# Designing an antibody Fv against the toxin RelE

The target is the bacterial addiction module toxin RelE.

Target sequence: MGYKLSIEKPALKTLKKIPKPYKQKIIETINMLKDNPKPLGAKKLVGRDGWRIRINDYRIIYITKESISTILVISIGHRKNIYRH

Starting Fv, numbered sequentially along each chain: VH: QVQLVESGGGVVRPGRSLRLSCAASGFILRDYYTNWVRQAPGKGLEWVAYIINYGARRYYRDSVKGRFTISRDDSKNTLYLQMNSLRTEDTAVYYCARDTSNDIDDIDGIFDFDVWGLGTTVTVSS VL: DIVMTQSPLSLSVTPGEPASISCRSSQSYFYFNGNNVPDWYLQKPGHSPQLLIYLSSNRASGVPDRFSGSGSGTEYTLKISRVEAEDVGVYYCMQDFYYTRTFGQGTKLEIK

Modelled complex:
């Protein structure tokens, strides 16, 4: 069918704290990645593997692990406060 | 009834290997992050490793990197810790512990070590 | 790794009296609009650890309301408003601020 979903724990903790209107939009977008890992609005990261999607002031960073057919969400954050790794 | 049961502990000499198992019942292991935590005799708790679902990422304390491997078999609902090149300082009771759910459609659950096993004892001595 | 330092390491309390346990982290980390906070666990004699407090002030299922957690920055506190005999054991704070986890040394609580 589609991809499986994995999320880094810091991203999951951030998602839990996001206010409901934005939280719901972010969850819907992440779930859509399971069927379409490159939706409209997804942009390839410069100089590294992975993609980003913006939702209002939030951004979602993710990669596709093709060998295990899995989308890994690496970070979710406010665009001013995202910590990278 | 939610339960974790560890097994595979024993007495071994330094440099040898052991594989610990943690059988989960009453919940689907792949829906949760899972950890190994150890406790040396008379000492405090020490986190060892954790794994997120589908094996997408694994994390280890520095002192076990390269020697220990955390893994799971979701078809057997079982978590593993492969311990190679064992040292005397690895002597401890090893617990497995259930961490937060990774189901974003049900995100309001407990996010930390809410279910623990009874532990299995590993003794590394000459 | 982030070091978690507990104080005191041992505590003797008369039943009915309050108790307070401190935990200090060597660093603080931020997610969204705040910093991460540690959890609190109790290990009763002869038992596996059990979760008491998570995500700052949330009590785990079945934990009495006499337990409360607070703190910010690098300083965190577990309070027991009225100590009871079943509260005996070793209390641990634990950080999972980012990818690794660290427990404090533990605080042994005894009844006087």
């Amino acid at each position: 069918m589609g991809y499986k979903l994995s999320i880094e724990k810091p991203a999951l903790k951030t998602l839990k704290k996001i206010p409901k209107p934005y939280k719901q939009k972010i969850i819907e977008t992440i779930n859509m990645l399971k069927d379409n890992p490159k939706p409209l609005g997804a942009k390839k990261l410069v100089g590294r593997d992975g993609w980003r999607i913006r939702i209002n002031d939030y951004r979602i960073i993710y990669i596709t692990k093709e060998s295990i057919s899995t989308i890994l969400v690496i970070s979710i954050g406010h665009r001013k406060n995202i910590y990278r790794h | 009834q939610v339960q974790l049961v560890e097994s595979g502990g024993g007495v071994v000499r330094p440099g040898r290997s052991l594989r610990l198992s943690c059988a989960a019942s009453g919940f689907i292991l792949r829906d949760y992050y899972t950890n190994w935590v150890r406790q040396a005799p008379g000492k405090g708790l020490e986190w060892v490793a954790y794994i997120i679902n589908y094996g997408a990422r694994r994390y280890y304390r520095d002192s076990v990197k390269g020697r220990f491997t955390i893994s799971r078999d979701d078809s057997k609902n079982t978590l593993y810790l492969q311990m190679n090149s064992l040292r005397t300082e690895d002597t401890a009771v090893y617990y497995c512990a259930r961490d937060t759910s990774n189901d974003i459609d049900d995100i309001d659950g407990i996010f930390d070590f809410d279910v623990w096993g009874l532990g299995t004892t590993v003794t590394v001595s000459s | 790794d982030i070091v978690m330092t507990q104080s005191p390491l041992s505590l003797s309390v008369t039943p009915g009296e309050p108790a307070s346990i401190s935990c200090r982290s060597s660093q603080s980390y931020f997610y969204f609009n705040g910093n991460n906070v540690p959890d609190w666990y109790l290990q009763k004699p002869g038992h596996s650890p059990q979760l008491l407090i998570y995500l700052s002030s949330n009590r785990a299922s079945g934990v009495p309301d006499r337990f409360s957690g607070s703190g910010s920055g690098t300083e965190y506190t577990l309070k027991i408003s009225r100590v009871e005999a079943e509260d005996v054991g070793v209390y641990y704070c634990m950080q999972d601020f980012y990818y690794t986890r660290t427990f404090g040394q533990g605080t042994k609580l005894e009844i006087k």

Every structure here is a computed model, and every binding outcome is a prediction drawn from such models rather than a measurement.

## The heavy-chain loops

The first variant, heavy-chain R57Y, has lower predicted affinity than the start, which remains the running best. In CDR-H2, Arg57 forms a salt bridge with target Glu8 and lies against target Leu72, although it also brings positive charge near target Lys65. Tyrosine keeps the Leu72 contact and reaches target Ile63, but leaves Glu8. The lost polar pairing probably outweighs the extra packing, though contacts shift elsewhere too.

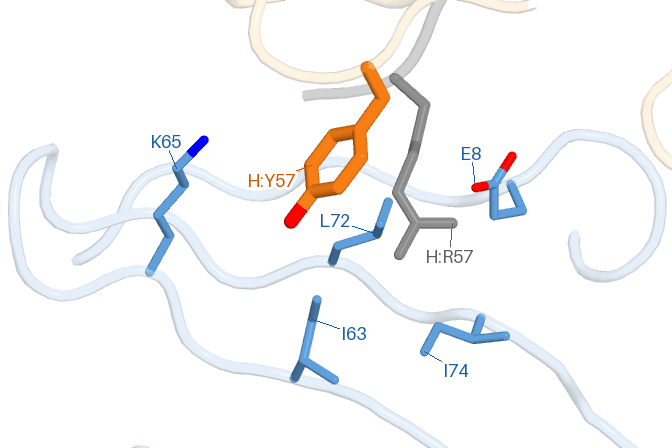
Heavy-chain R57Y, with the old side chain gray, the new one orange, and target Glu8, Ile63, Lys65 and Leu72 blue. Here and below, any dashes link polar atoms that lie close in one sampled model; a bond that most other predictions lack is treated as absent in the text.

Heavy-chain I104D is predicted to be severely damaging and is dropped. From CDR-H3, Ile104 nestles among target Leu5, Ile7, Leu15, Ile27 and Ile30, a hydrophobic patch where strand meets helices. With aspartate there, no reliable complex emerges. A carboxylate would have to shed water without finding a compensating charge, which is the likely cost.

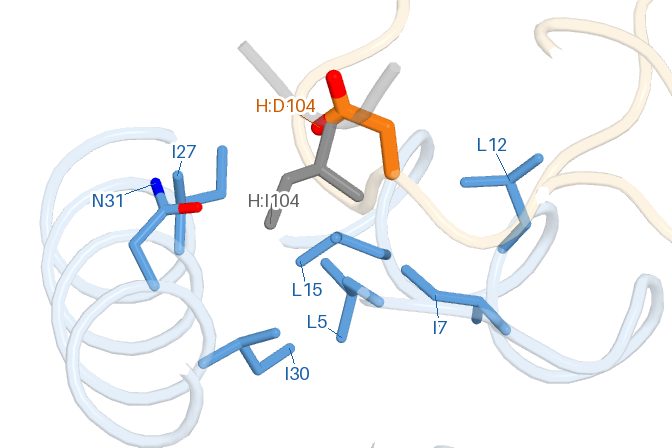
Heavy-chain I104D laid onto the earlier pose, among target Leu5, Ile7, Leu15, Ile27 and Ile30.

Pairing heavy-chain D99Q with light-chain F32I is strongly disfavored by the calculation. Asp99 of CDR-H3 normally forms a salt bridge with target Lys9, while Phe32 of CDR-L1 rests on target Ile18, Pro19 and Tyr58. The variant cannot be placed on RelE with confidence. The missing charge, the missing ring or both could be responsible, and neither change is kept.

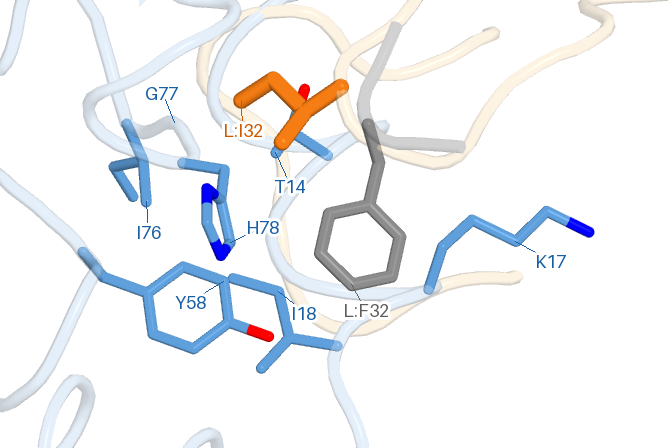
Light-chain F32I laid onto the earlier pose, near target Ile18, Tyr58 and His78.

## The lysine-rich helix and its neighboring strands

Light-chain Y31D is predicted to be advantageous and becomes the running best. Tyr31 of CDR-L1 simply leans on target Lys17, whereas aspartate forms a salt bridge with that lysine and a hydrogen bond to target Thr14. Nearby, light-chain Asn33 gains contacts with target Ile18 and Tyr58 as light-chain Phe32 leaves Tyr58. A short acidic side chain seems a better match for this basic helix than an aromatic ring.

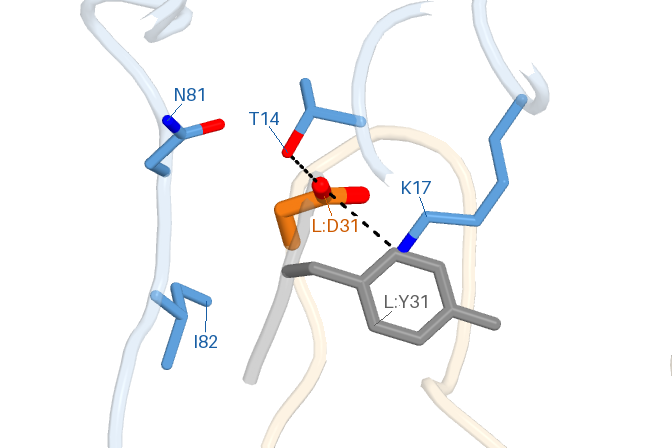
Light-chain Y31D beside target Thr14, Lys17, Asn81 and Ile82.

On that background, heavy-chain D112E leaves predicted affinity about where it was, so the running best keeps aspartate. Either acid at this CDR-H3 position makes a salt bridge with target Lys9. The flexible lysine can presumably accommodate a partner that is a methylene longer.

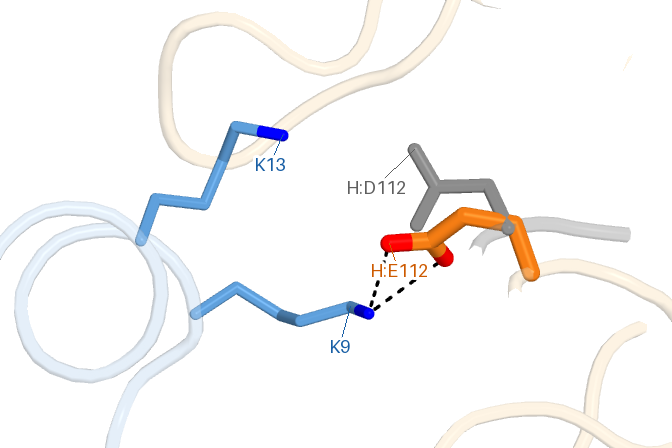
Heavy-chain D112E beside target Lys9 and Lys13.

With heavy-chain R57L, predicted affinity is much lower, and arginine stays. Leucine still touches target Leu72 but offers nothing to the carboxylate of target Glu8. The backbone hydrogen bond from heavy-chain Asn53 to target Ser6 also goes, as do the new light-chain Asn33 contacts. Together with the tyrosine result, this suggests that packing at position 57 cannot replace a polar link to Glu8.

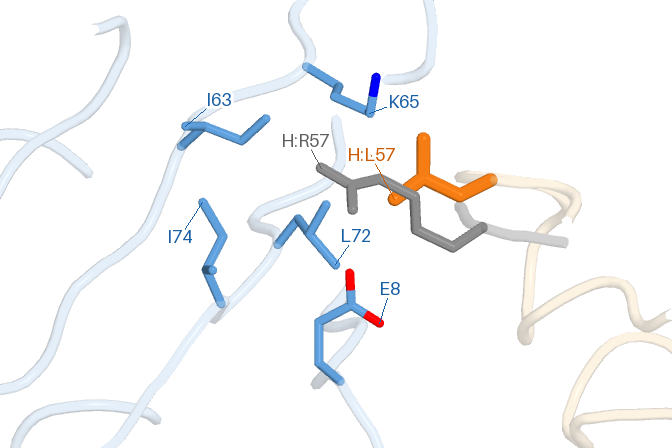
Heavy-chain R57L near target Glu8, Lys65 and Leu72.

The next variant combines heavy-chain Y33P, I110L and D112N with light-chain D31P; it is heavily disfavored by the calculation and discarded. In the running best, Tyr33 of CDR-H1 hydrogen-bonds to the backbone of target Ile7 and lies across target Lys9 and Leu12. Heavy-chain Asp112 and light-chain Asp31 pair with target lysines, while heavy-chain Ile110 has no consistent contact. The variant yields no trustworthy binding geometry. It removes a ring and both charges, and the prolines may distort their loops, so the blame cannot be assigned.

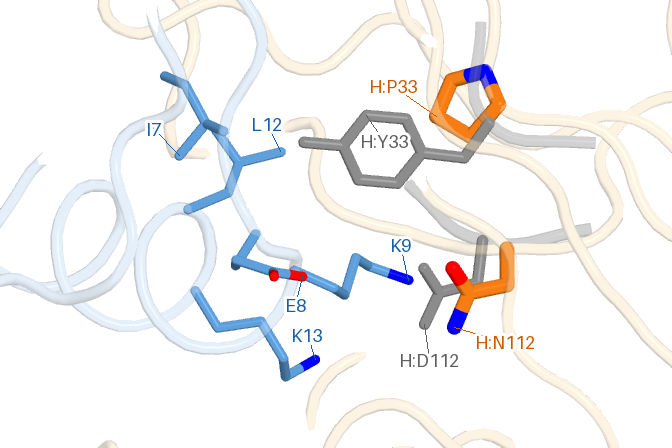
Heavy-chain Y33P and D112N laid onto the earlier pose, near target Ile7, Lys9, Leu12 and Lys13.

## CDR-L1 and the heavy-chain contacts across the site

Heavy-chain I52V with light-chain F32N lowers predicted affinity and is not carried forward. Ile52 of CDR-H2 only grazes the target around Ser6 and Ile7, as does valine. In the running best, light-chain Phe32 now lies against target His78 and Lys80, with a backbone hydrogen bond to target Asn81. Asparagine preserves that bond but trades the ring's packing for a contact with target Gly77. Both changes remove nonpolar bulk, and either could contribute.

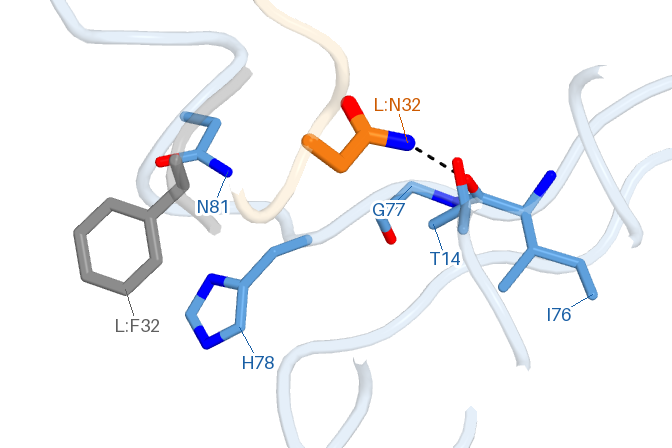
Light-chain F32N near target Gly77, His78 and Asn81, with the old binder laid onto the new pose.

Heavy-chain N102A plus light-chain N36Y is predicted to be tolerated, without displacing the running best. Alanine in CDR-H3 gives up the hydrogen bond from Asn102 to the backbone of target Leu5. In CDR-L1, Asn36 touches target Lys13 and hydrogen-bonds to target Lys17; tyrosine lies along both lysines and bonds to target Thr14 instead. Light-chain Phe32 gains packing while its neighbor Asn33 loses contacts, so the gains and losses may simply cancel.

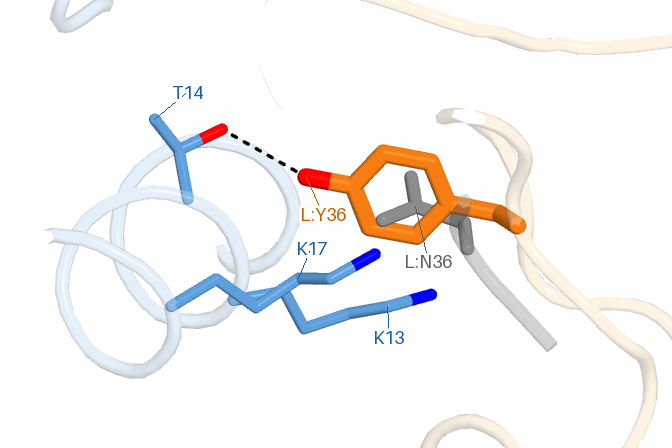
Light-chain N36Y beside target Lys13, Thr14 and Lys17.

Predicted affinity falls sharply for heavy-chain D99M with light-chain D31G, and the pair is set aside. Methionine merely brushes target Lys9, where aspartate made a salt bridge, and glycine loses the hold on target Thr14 and Lys17. The changes are not separated, but the result fits the idea that this helix favors acidic partners.

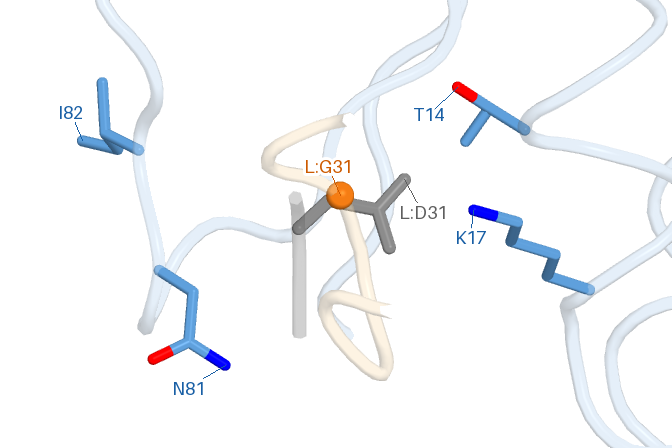
Light-chain D31G near target Thr14 and Lys17.

## The strand face and the hydrophobic patch

Heavy-chain L29I, A56L, R57N and I107L together are favored by the calculation, and all pass into the running best. In CDR-H2, Leu56 exchanges alanine's backbone hydrogen bond to target Lys65 for packing against Lys65 and target Leu72. Asn57 hydrogen-bonds to target Glu8, keeping a polar link without arginine's charge near Lys65. That may be why asparagine is accommodated where tyrosine and leucine are not.

In CDR-H3, Leu107 retains isoleucine's contacts with target Leu12 and Leu15, reaches target Lys23, and meets target Lys16 through a backbone hydrogen bond in place of packing. Position 29 in CDR-H1 makes no lasting contact in either form. The division of labor between positions 56 and 57 is a plausible explanation, but the gain belongs to the set.

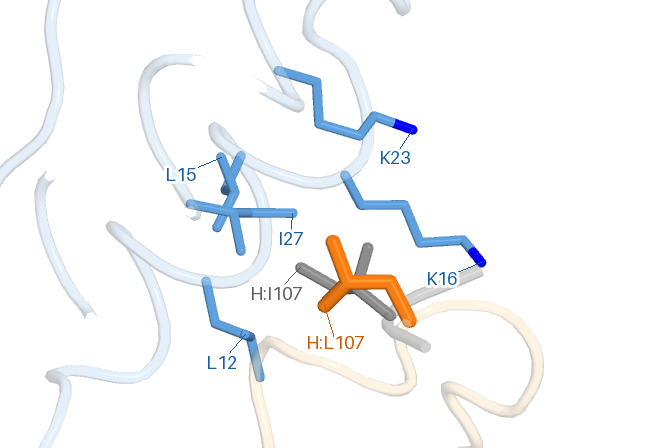
Heavy-chain I107L among target Leu12, Leu15, Lys16 and Lys23.

Combining heavy-chain I52S and L56I with light-chain Y98L and R101K is predicted to be very damaging, so none is retained. Ser52 keeps only a glancing contact with target Ser6. Ile56 stays on target Lys65 but moves from target Leu72 to Ser6 and Thr70. In CDR-L3 little changes: position 98 still rests on target Pro10, and position 101 still holds a positive charge near target Lys9. Altered CDR-H2 packing is a reasonable suspect, though this variant does not isolate it.

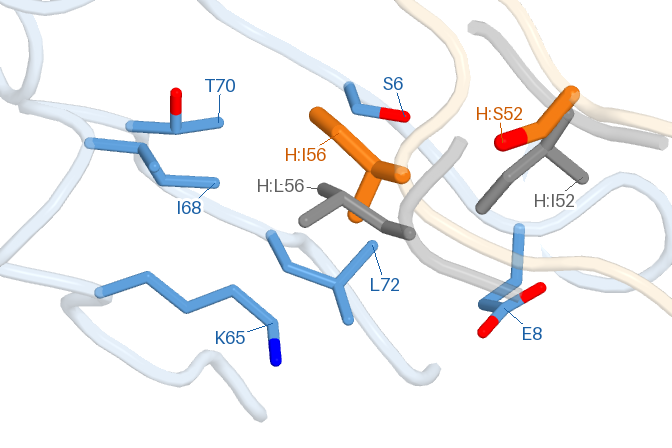
Heavy-chain L56I and I52S near target Ser6, Lys65, Thr70 and Leu72.

Heavy-chain N53K with D112E gives higher predicted affinity and becomes the running best. Asn53 of CDR-H2 hydrogen-bonds to target Ser6 and the backbone of target Leu5, whereas Lys53 makes only a backbone hydrogen bond to Ser6. Glu112 maintains the salt bridge with target Lys9. Because D112E alone is neutral in an earlier background, the gain may come from the lysine or from the combination. The contacts do not explain it.

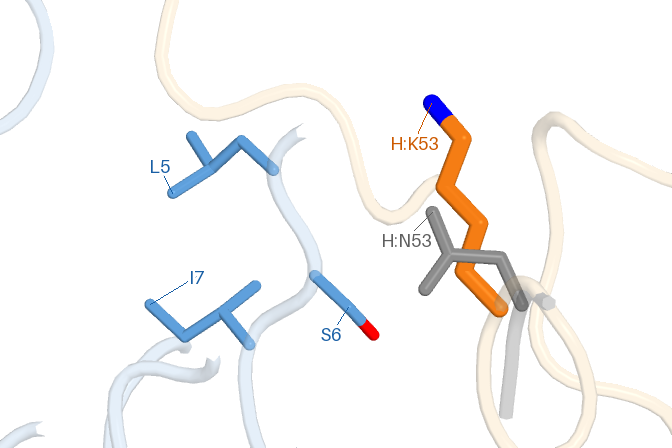
Heavy-chain N53K beside target Leu5, Ser6 and Ile7.

A variant carrying heavy-chain Y50E, K53Q and I104F with light-chain R101W is strongly disfavored by the calculation and goes no further. Beforehand, heavy-chain Tyr50 skims target Lys9 and Pro10, Lys53 bonds to target Ser6, and Ile104 fills the hydrophobic patch, while light-chain Arg101 sits near target Lys9. Afterward the model is too uncertain to read contacts from. Phenylalanine may be too bulky for the patch, but any of the other changes could matter as much.

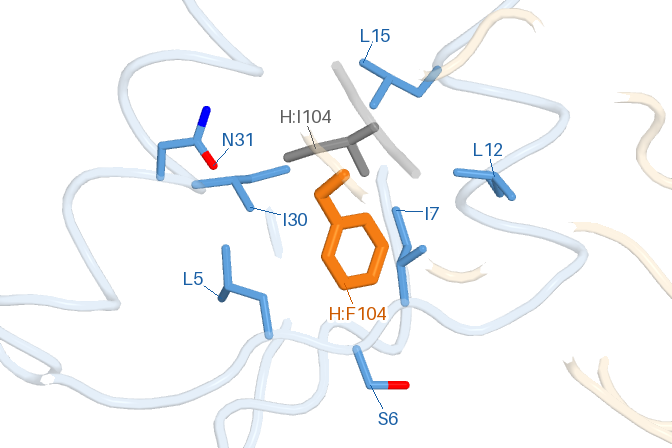
Heavy-chain I104F among target Leu5, Ile7, Leu15 and Ile30.

Heavy-chain I52A, on its own, makes predicted affinity much lower, and isoleucine stays. Ile52 only lightly touches target Ser6, Ile7, Glu8 and Leu72. Alanine loses those contacts, and the neighboring heavy-chain Lys53 loses its backbone hydrogen bond to target Ser6. The isoleucine may fill space that holds CDR-H2 in shape, which would also fit the variants containing valine or serine here. A light contact evidently need not mean a dispensable side chain.

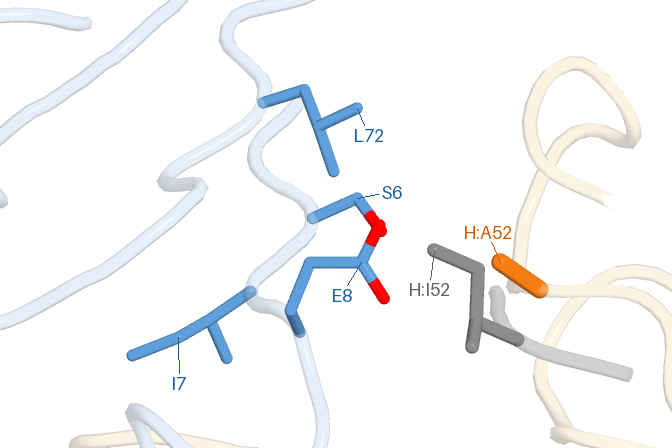
Heavy-chain I52A near target Ser6, Ile7, Glu8 and Leu72.

Heavy-chain Y33D with light-chain F30L, F32D and A60F is predicted to be highly damaging, leaving the running best unchanged. Heavy-chain Asp33 loses tyrosine's packing and its bond to the target Ile7 backbone, and forms no salt bridge with nearby target Lys9. Light-chain Leu30 lacks phenylalanine's contact with target Arg84, Asp32 only grazes target Asn81, and position 60 in CDR-L2 remains out of steady contact. Heavy-chain Glu112 also switches from target Lys9 to Lys13, and light-chain Asp31 loses its salt bridge. The effects are entangled, but adding acids near a basic surface does not appear to repay the loss of aromatic packing.

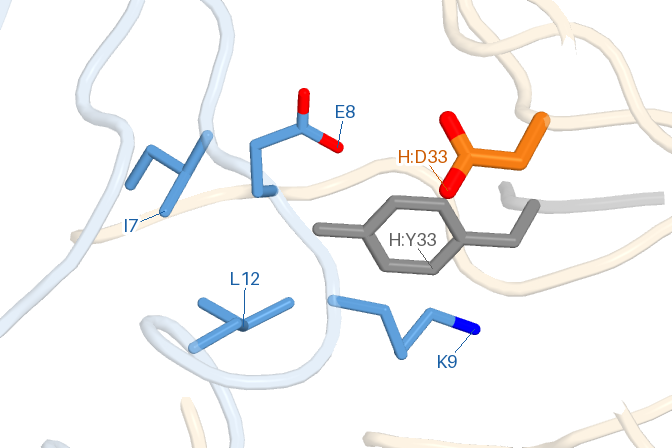
Heavy-chain Y33D beside target Ile7, Glu8, Lys9 and Leu12.

## The whole interface

The overall best design carries heavy-chain L29I, N53K, A56L, R57N, I107L and D112E, together with light-chain Y31D. Its predicted affinity is much higher than that of the start, and its interface is modeled with confidence.

Final Fv: VH: QVQLVESGGGVVRPGRSLRLSCAASGFIIRDYYTNWVRQAPGKGLEWVAYIIKYGLNRYYRDSVKGRFTISRDDSKNTLYLQMNSLRTEDTAVYYCARDTSNDIDDLDGIFEFDVWGLGTTVTVSS VL: DIVMTQSPLSLSVTPGEPASISCRSSQSYFDFNGNNVPDWYLQKPGHSPQLLIYLSSNRASGVPDRFSGSGSGTEYTLKISRVEAEDVGVYYCMQDFYYTRTFGQGTKLEIK

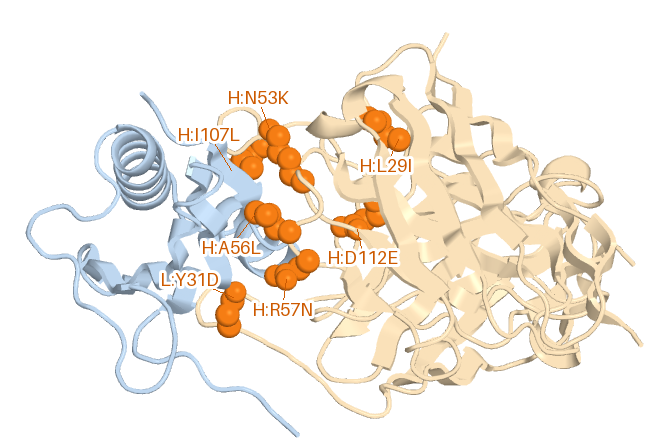
The final complex, with RelE pale blue, the Fv pale orange, and side chains that differ from the start as orange spheres.

The predictions favor aliphatic side chains on RelE's hydrophobic patch: isoleucine at heavy-chain 104, and leucine or isoleucine at 107. Along the basic helix they favor well-placed acids, with heavy-chain Asp99 and either acid at 112 facing target Lys9, and light-chain Asp31 facing target Thr14 and Lys17. Light-chain Asp96, never varied, pairs with target Lys9 and Lys13. The favored designs also keep aromatic rings at heavy-chain 33 and light-chain 30 and 32, although these are only ever changed in combination.

On the strand face, the calculation prefers the bulk of isoleucine at heavy-chain 52 and a polar partner for target Glu8 at heavy-chain 57, with heavy-chain Leu56 and Lys53 supported as parts of favored sets. The things to avoid, by these predictions, are an acid in the hydrophobic patch, a small residue at heavy-chain 52, a side chain at heavy-chain 57 that only packs, and combinations that strip away the lysine-paired acids or the interface rings.